# A minibinder against a helical face of a bacterial helix-turn-helix regulator

The surface covered by this binder was mostly one face of a helix in a bacterial helix-turn-helix transcriptional regulator, along with a small part of a second helix. Prolines and alanines made much of it low and nonpolar, with charged side chains alongside.

Target sequence: MASHIQPDKRESDPVCQVFHRAIEIIGRRWTGAIIFALMKRPRRFCEFREAVPDLSDRLLTERLKELEECGILVREVSATRPIQVLYRLTPKGEALDPIFCALGDWARSFDANDAPAAAEAPSLS

Starting binder, 86 residues: PPITEEELRREAEEIVYLLGNEPGSEAHRIYPNALILSLRRSGRAARRFLGRLARKAAEAGLEERAAAARARFERLLRRVEESRRQ

Computed backbone of the complex, before any changes:
Amino acid sequence: MASHIQPDKRESDPVCQVFHRAIEIIGRRWTGAIIFALMKRPRRFCEFREAVPDLSDRLLTERLKELEECGILVREVSATRPIQVLYRLTPKGEALDPIFCALGDWARSFDANDAPAAAEAPSLS
Amino acid sequence: PPITEEELRREAEEIVYLLGNEPGSEAHRIYPNALILSLRRSGRAARRFLGRLARKAAEAGLEERAAAARARFERLLRRVEESRRQ
Repeated sequence: MASHIQPDKRESDPVCQVFHRAIEIIGRRWTGAIIFALMKRPRRFCEFREAVPDLSDRLLTERLKELEECGILVREVSATRPIQVLYRLTPKGEALDPIFCALGDWARSFDANDAPAAAEAPSLS
Repeated sequence: PPITEEELRREAEEIVYLLGNEPGSEAHRIYPNALILSLRRSGRAARRFLGRLARKAAEAGLEERAAAARARFERLLRRVEESRRQ
């Protein structure tokens, strides 16, 4: 019997692992909101409350640590006084911008609380 | 004349380089693909992302390079939009 069995995927074929890992990072609760808040500007820890008011400090700490570990953001300690810690997106994190724009457009097409579609874009934005 | 994948990639890399992102840097590896993704979505998405990168470059003292990058970007965007209409 020739070995014609390739490492090929049948009915148990898993989702592409690169895609799966990406979704598990950015799809965790509050993670998208944190990244989106940083797209507007770098922030101190206390400055996330205005952008993500329902996020507890404990969970924020955990999410920031996870995002730093995967290279999406960094902690920067100011060189000048008073010493401040800022969170800022890395290039890896900044590159999520077009993805988040697309996700926002998709989400608006289903959000019943959006302004009426007739008042905005003809087909949806 | 539709823009090819290879042309799009080369142009995106040049724009990112003009914005102060040297070959070998994380930004130079990553930003071109993000810019291409944004260009395939819409002119608005692409201008938003490019504008954020250009602002960072200008804040780093690279105002003339940021202006050159914007000019090159606008030419690229016109080519991409023309290709879509075909």

The binder's second helix ran along target P91, K92, A95, P98, I99 and A102 toward D105. Its third helix lay beside it, meeting target E94, D97 and C101 and reaching across to M39. Each candidate was made from the current lead and compared with it. All structures and binding outcomes here were computed, not measured in experiments.

## 1. R41Y

R41Y, in the binder's second helix, was predicted to strengthen binding greatly. The arginine had rested on target A102 and formed a salt bridge with D105. Tyrosine packed against both and hydrogen-bonded to D105. The ring probably covered this shallow surface better than a flexible arginine while still giving the carboxylate a partner. This candidate became the current lead.

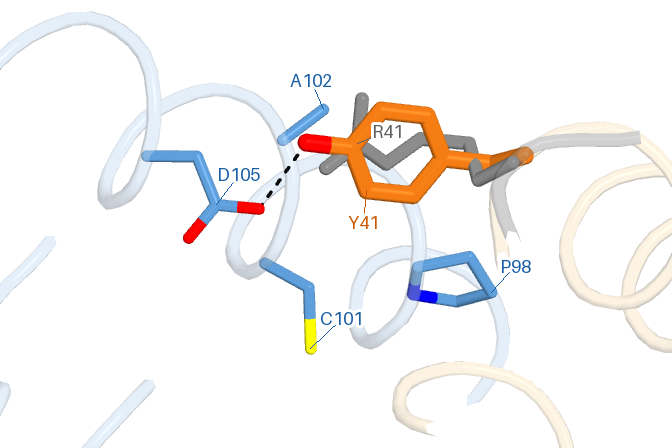
R41Y near target P98, C101, A102 and D105, with the old side chain gray, the new one orange and target residues blue. Only one of the repeated predictions is pictured each time, with dashes for its possible hydrogen bonds; only those that persist from model to model count as bonds in the text.

## 2. A27I/R48G

The predicted effect of A27I/R48G was strongly negative, and the lead stood. Binder A27, in the second helix, had touched target P91, while R48, in the third, had paired with D97 and lain against C101. The candidate could not be placed reliably on the target. Crowding by isoleucine, loss of the salt bridge or a helix loosened by glycine could each have contributed.

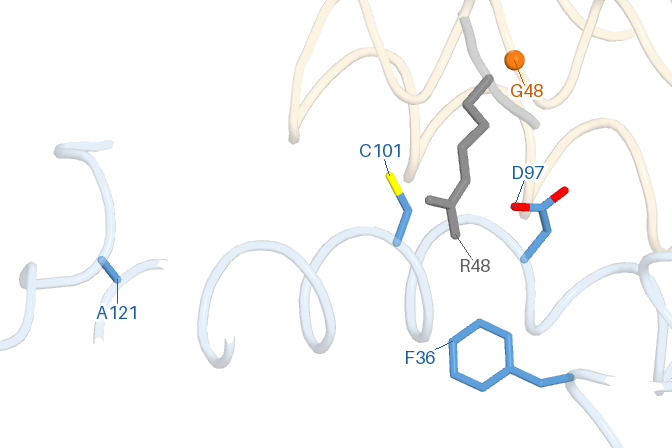
R48G with target F36, D97, C101 and A121.

## 3. A45Y

With A45Y in its third helix, the binder was predicted to bind much more weakly. Alanine had sat against target C101. Tyrosine kept that contact and added packing and a hydrogen bond with D105, so the contacts alone did not explain the loss. The ring may have been too bulky here, or competed with binder Y41 for D105. Alanine was retained.

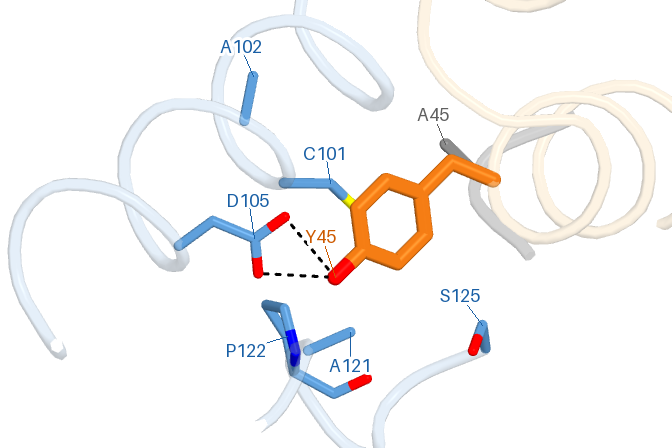
A45Y with target C101, A102, D105, A121, P122 and S125.

## 4. R52M

R52M was computed to be unfavorable and was not kept. From the third helix, arginine had formed salt bridges with target E94 and D97, packed against M39 and hydrogen-bonded to its backbone. Methionine only leaned on E94. Nearby, binder Y31 traded packing on E94 for a hydrogen bond, and F49 lost touch with D97. Methionine has much of arginine's reach, so the missing charged, hydrogen-bonding tip was the likely cause.

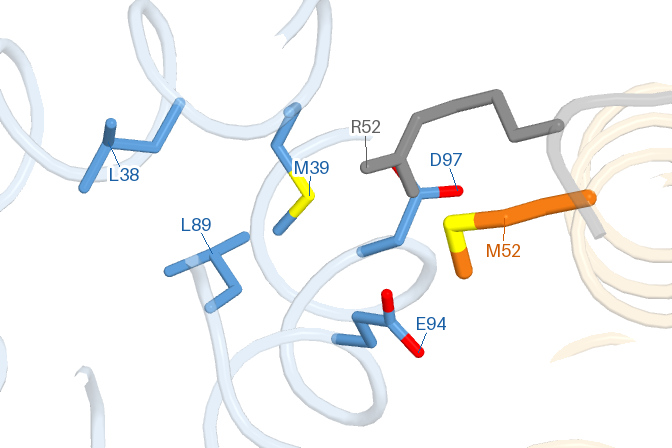
R52M with target L38, M39, L89, E94 and D97.

## 5. Y31Q

The change Y31Q was predicted to weaken binding, leaving the lead as it was. The tyrosine, on the second helix, had lain across target P91 and E94. Glutamine still touched P91 and hydrogen-bonded to its backbone and to E94. Such exposed bonds compete with water, and apparently did not make up for an aromatic ring against a proline.

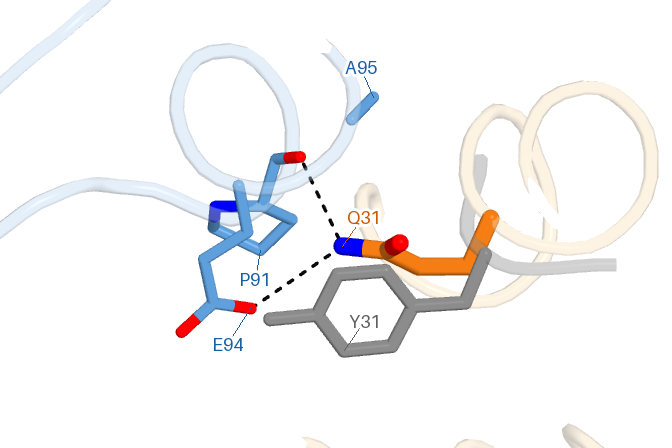
Y31Q with target P91, E94 and A95.

## 6. A34M

For A34M, midway along the second helix, the predicted effect was negative. Alanine had faced target A95, and methionine reached on to I99 as well. However, binder L37 lost its own contact with I99, and R52 lost its salt bridge with D97. The longer side chain seemed to disturb its neighbors in a closely packed spot, and it was not carried forward.

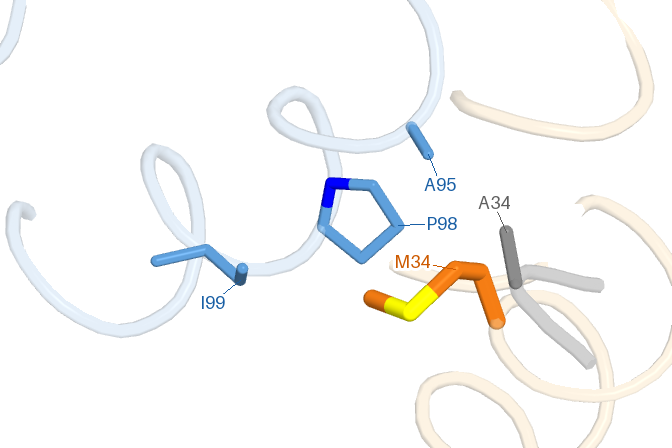
A34M with target A95, P98 and I99.

## 7. L37F

The L37F candidate was predicted to bind more tightly and became the current lead. Leucine and phenylalanine, on the second helix, both packed against target P98 and I99. With the partners unchanged, the gain plausibly came from a broader, flatter side chain covering the same nonpolar patch more fully.

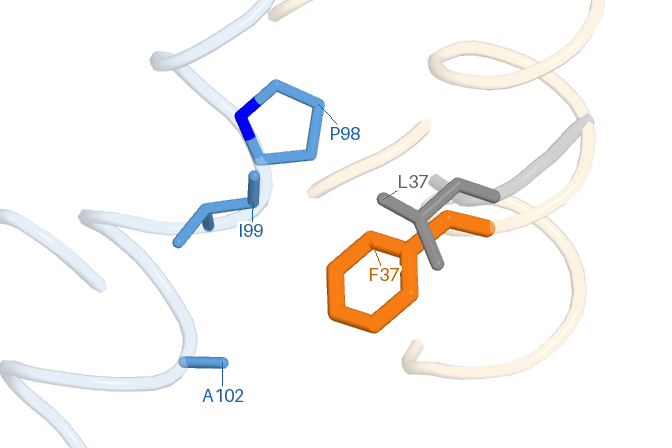
L37F with target P98, I99 and A102.

## 8. Y17R

Y17R left predicted binding essentially unchanged. The position lay in the binder's first helix, where neither tyrosine nor arginine made a lasting contact with the target. That probably explained why so different a side chain mattered so little. The lead kept Y17.

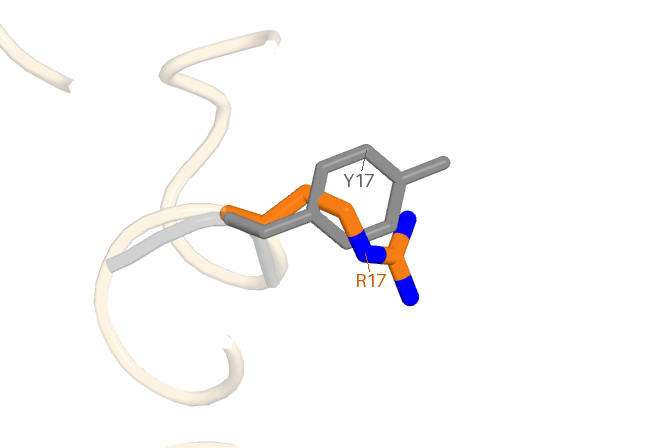
Y17R, with no target residue close enough to be drawn.

## 9. E26T

E26T, near the start of the second helix, was computed to be highly unfavorable and was dropped. Glutamate and threonine both packed against target P91, so the contacts did not account for the result. Threonine's branched side chain generally suits helices less well, but that was only a possible explanation.

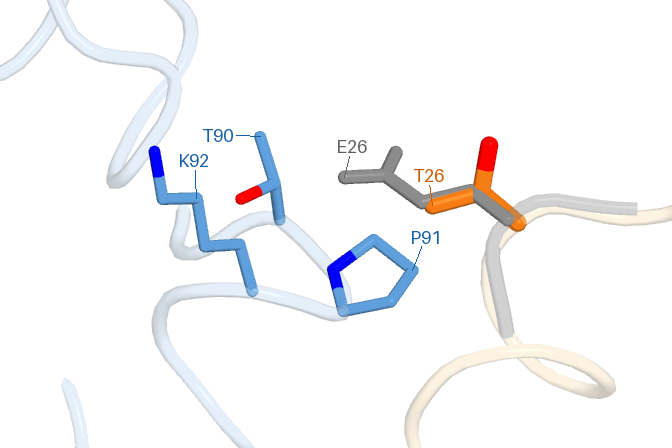
E26T with target T90, P91 and K92.

## 10. F49W

F49W was predicted to weaken binding sharply. Phenylalanine, in the third helix, had packed against target A95, D97 and P98. Tryptophan kept those partners and hydrogen-bonded to the backbone of E94, while binder Y31 gained a contact with A95. Nothing in these contacts explained the decline, though the larger ring may have fitted poorly between the helices. F49 stayed.

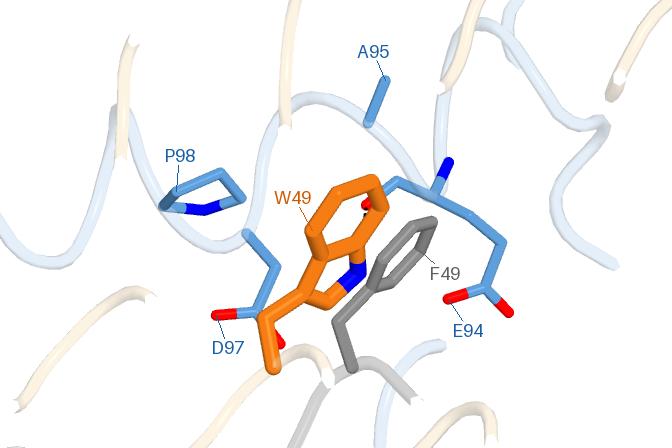
F49W with target E94, A95, D97 and P98.

## 11. L50F/K56H

Together, L50F/K56H had a positive predicted effect, and both third-helix changes entered the current lead. Position 50 had no steady contact with the target before or after. K56, initially near the like charge of target R88, had by now formed a salt bridge with E94; histidine instead packed against E94 and hydrogen-bonded to it. Binder R52 lost its salt bridge with D97. The gain might have come from the histidine's fit or from F50 packing within the binder, but neither change was tried alone.

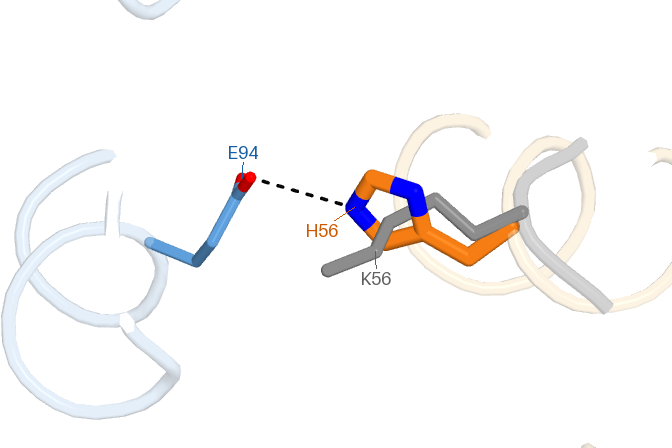
K56H with target E94.

## 12. F49M

The binder carrying F49M was predicted to bind more weakly, and the lead stood. In this lead, F49 rested on target A95 and P98. Methionine held only P98, although binder R52 regained its salt bridge with D97. A slim, flexible chain probably could not cover the flat patch as the phenyl ring had.

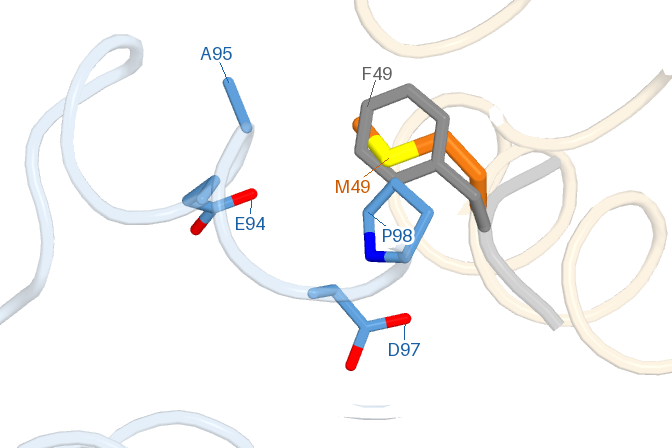
F49M with target E94, A95, D97 and P98.

## 13. A27L/F49K

A27L/F49K was computed to be very unfavorable, and neither change was kept. No dependable bound arrangement emerged to compare with binder A27 against target P91 and F49 against A95 and P98. Leucine added bulk at a close contact, and lysine brought a charge to a nonpolar patch. Either or both could have been responsible.

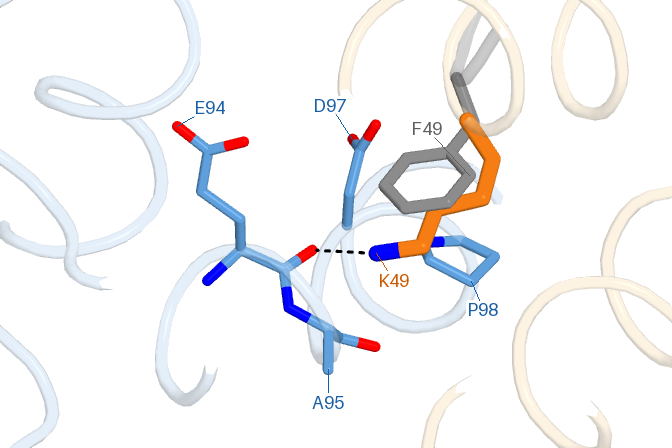
F49K with target E94, A95, D97 and P98.

## 14. R52Y

The predicted effect of R52Y was a large negative one. In the current lead, R52 paired with target E94, packed against M39 and D97, and hydrogen-bonded to the M39 backbone. The tyrosine candidate had no convincing position on the target and was set aside. A rigid, neutral ring presumably could not reproduce arginine's links to both target helices.

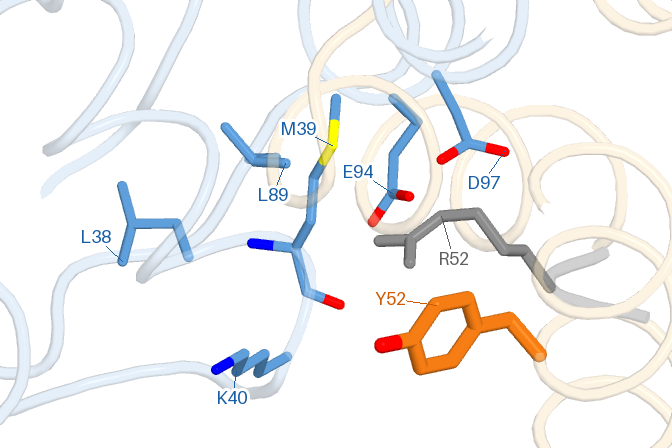
R52Y laid onto the earlier design's pose, with target L38, M39, K40, L89, E94 and D97.

## 15. F49Y/R52A

Combining F49Y/R52A was predicted to weaken binding severely, so the lead remained. The candidate's placement on the target was too uncertain to read new contacts. Tyrosine added a hydroxyl to the ring that had covered target A95 and P98, while alanine removed the side chain spanning M39 and E94. This pair alone could not apportion the loss.

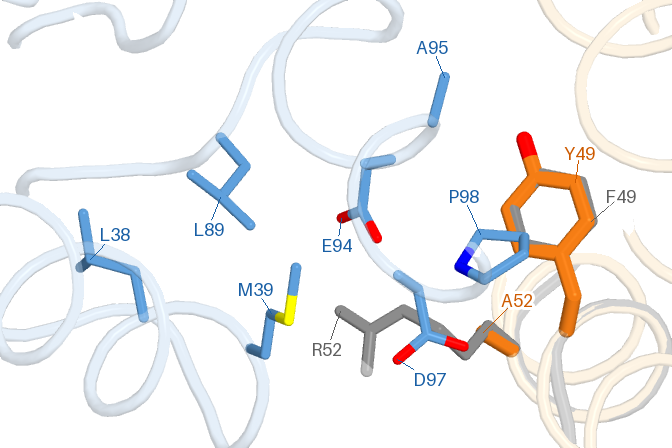
F49Y/R52A laid onto the earlier design's pose, with target L38, M39, L89, E94, A95, D97 and P98.

## 16. E26K/R52W

The E26K/R52W candidate was predicted to bind far more weakly and was discarded. It too lacked a trustworthy bound model. Lysine reversed the charge beside target P91, close to the positive K92, and tryptophan removed the charge that had paired with E94. The loss was consistent with the earlier changes at either position, without singling one out.

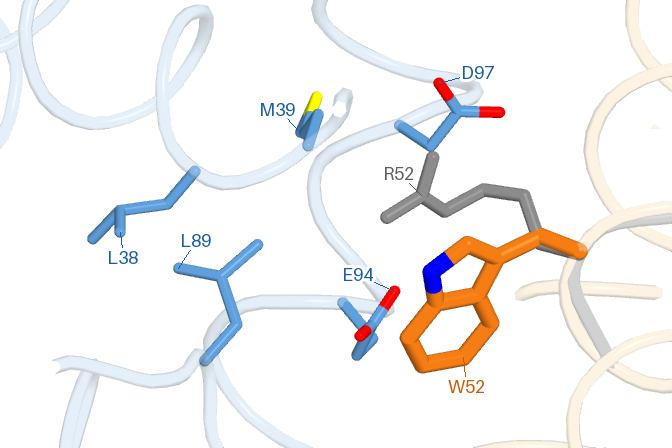
R52W laid onto the earlier design's pose, with target L38, M39, L89, E94 and D97.

## 17. F49Y

On its own, F49Y was computed to be strongly unfavorable, and phenylalanine was retained. Tyrosine kept the packing on target A95 and P98 and added D97, but binder A45 lost contact with C101. The hydroxyl may have nudged the third helix out of place. Taken with tryptophan and methionine, this suggested a site closely matched to a plain phenyl ring.

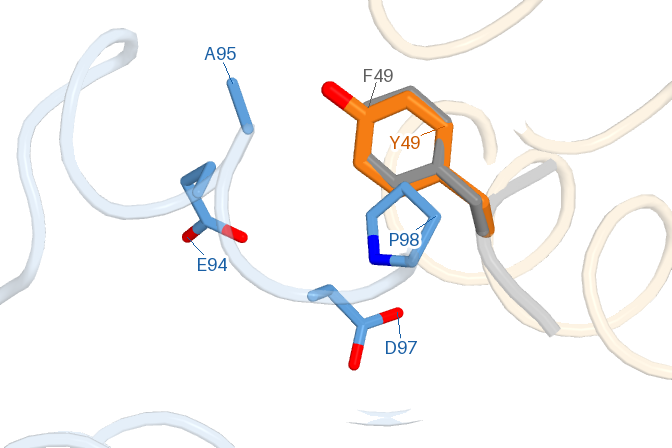
F49Y with target E94, A95, D97 and P98.

## 18. R52S

R52S was predicted to weaken binding greatly and was not adopted. Serine only grazed target E94, leaving nothing of arginine's salt bridge, its packing on M39 and D97, or its bond to the M39 backbone. Polarity without reach or charge seemed insufficient here.

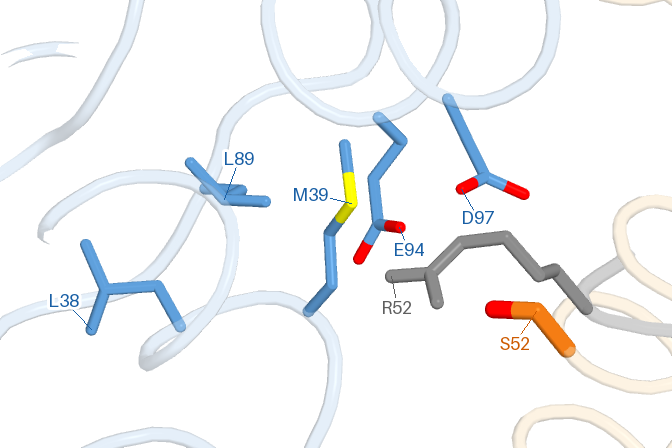
R52S with target L38, M39, L89, E94 and D97.

## The resulting design

The best design came from candidate 11 and carried L37F/R41Y/L50F/K56H. It was predicted to bind far more tightly than the starting binder, with a confidently modelled interface.

Final sequence: PPITEEELRREAEEIVYLLGNEPGSEAHRIYPNALIFSLRYSGRAARRFFGRLARHAAEAGLEERAAAARARFERLLRRVEESRRQ

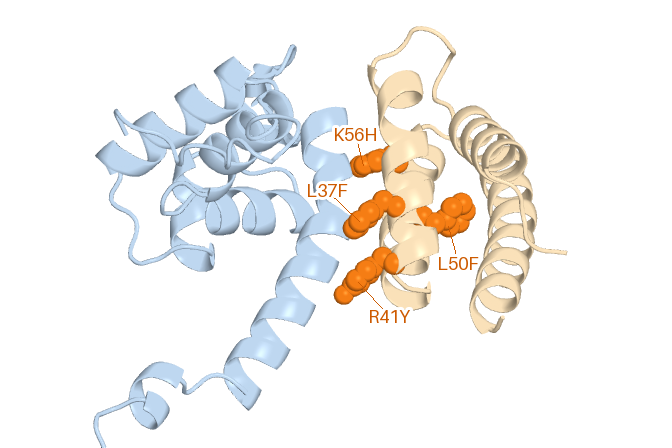
The final complex, with the target pale blue, the binder pale orange and side chains that differ from the start as orange spheres.

## What this target wants from a binder

The predictions favored aromatic rings along the target's low, nonpolar face: binder Y31 on P91 and E94, F49 on A95 and P98, F37 on P98, I99 and A102, and Y41 on A102 with a hydrogen bond to D105. Position 49 did best with phenylalanine itself. Between the rings, they favored alanine at binder positions 34 and 45, facing target A95 and C101. A27 may belong with these, though it was never changed alone.

Along the acidic flank, the predictions favored a long, positive side chain at binder 52, linking target E94 to the M39 backbone; every replacement for arginine fared worse. Binder R48 paired with D97, R44 with D105, and H56 hydrogen-bonded to E94, but their individual worth was not isolated, nor was that of F50. Glutamate was preferred to threonine at binder 26, for reasons the contacts left open.

The changes to avoid, on these predictions, were enlarging the closely packed alanines, replacing F49 or R52, and trading the Y31 ring for a flexible polar chain. An added hydrogen bond was no guarantee: A45Y, Y31Q and F49W each gained polar contacts, yet all were predicted to weaken binding.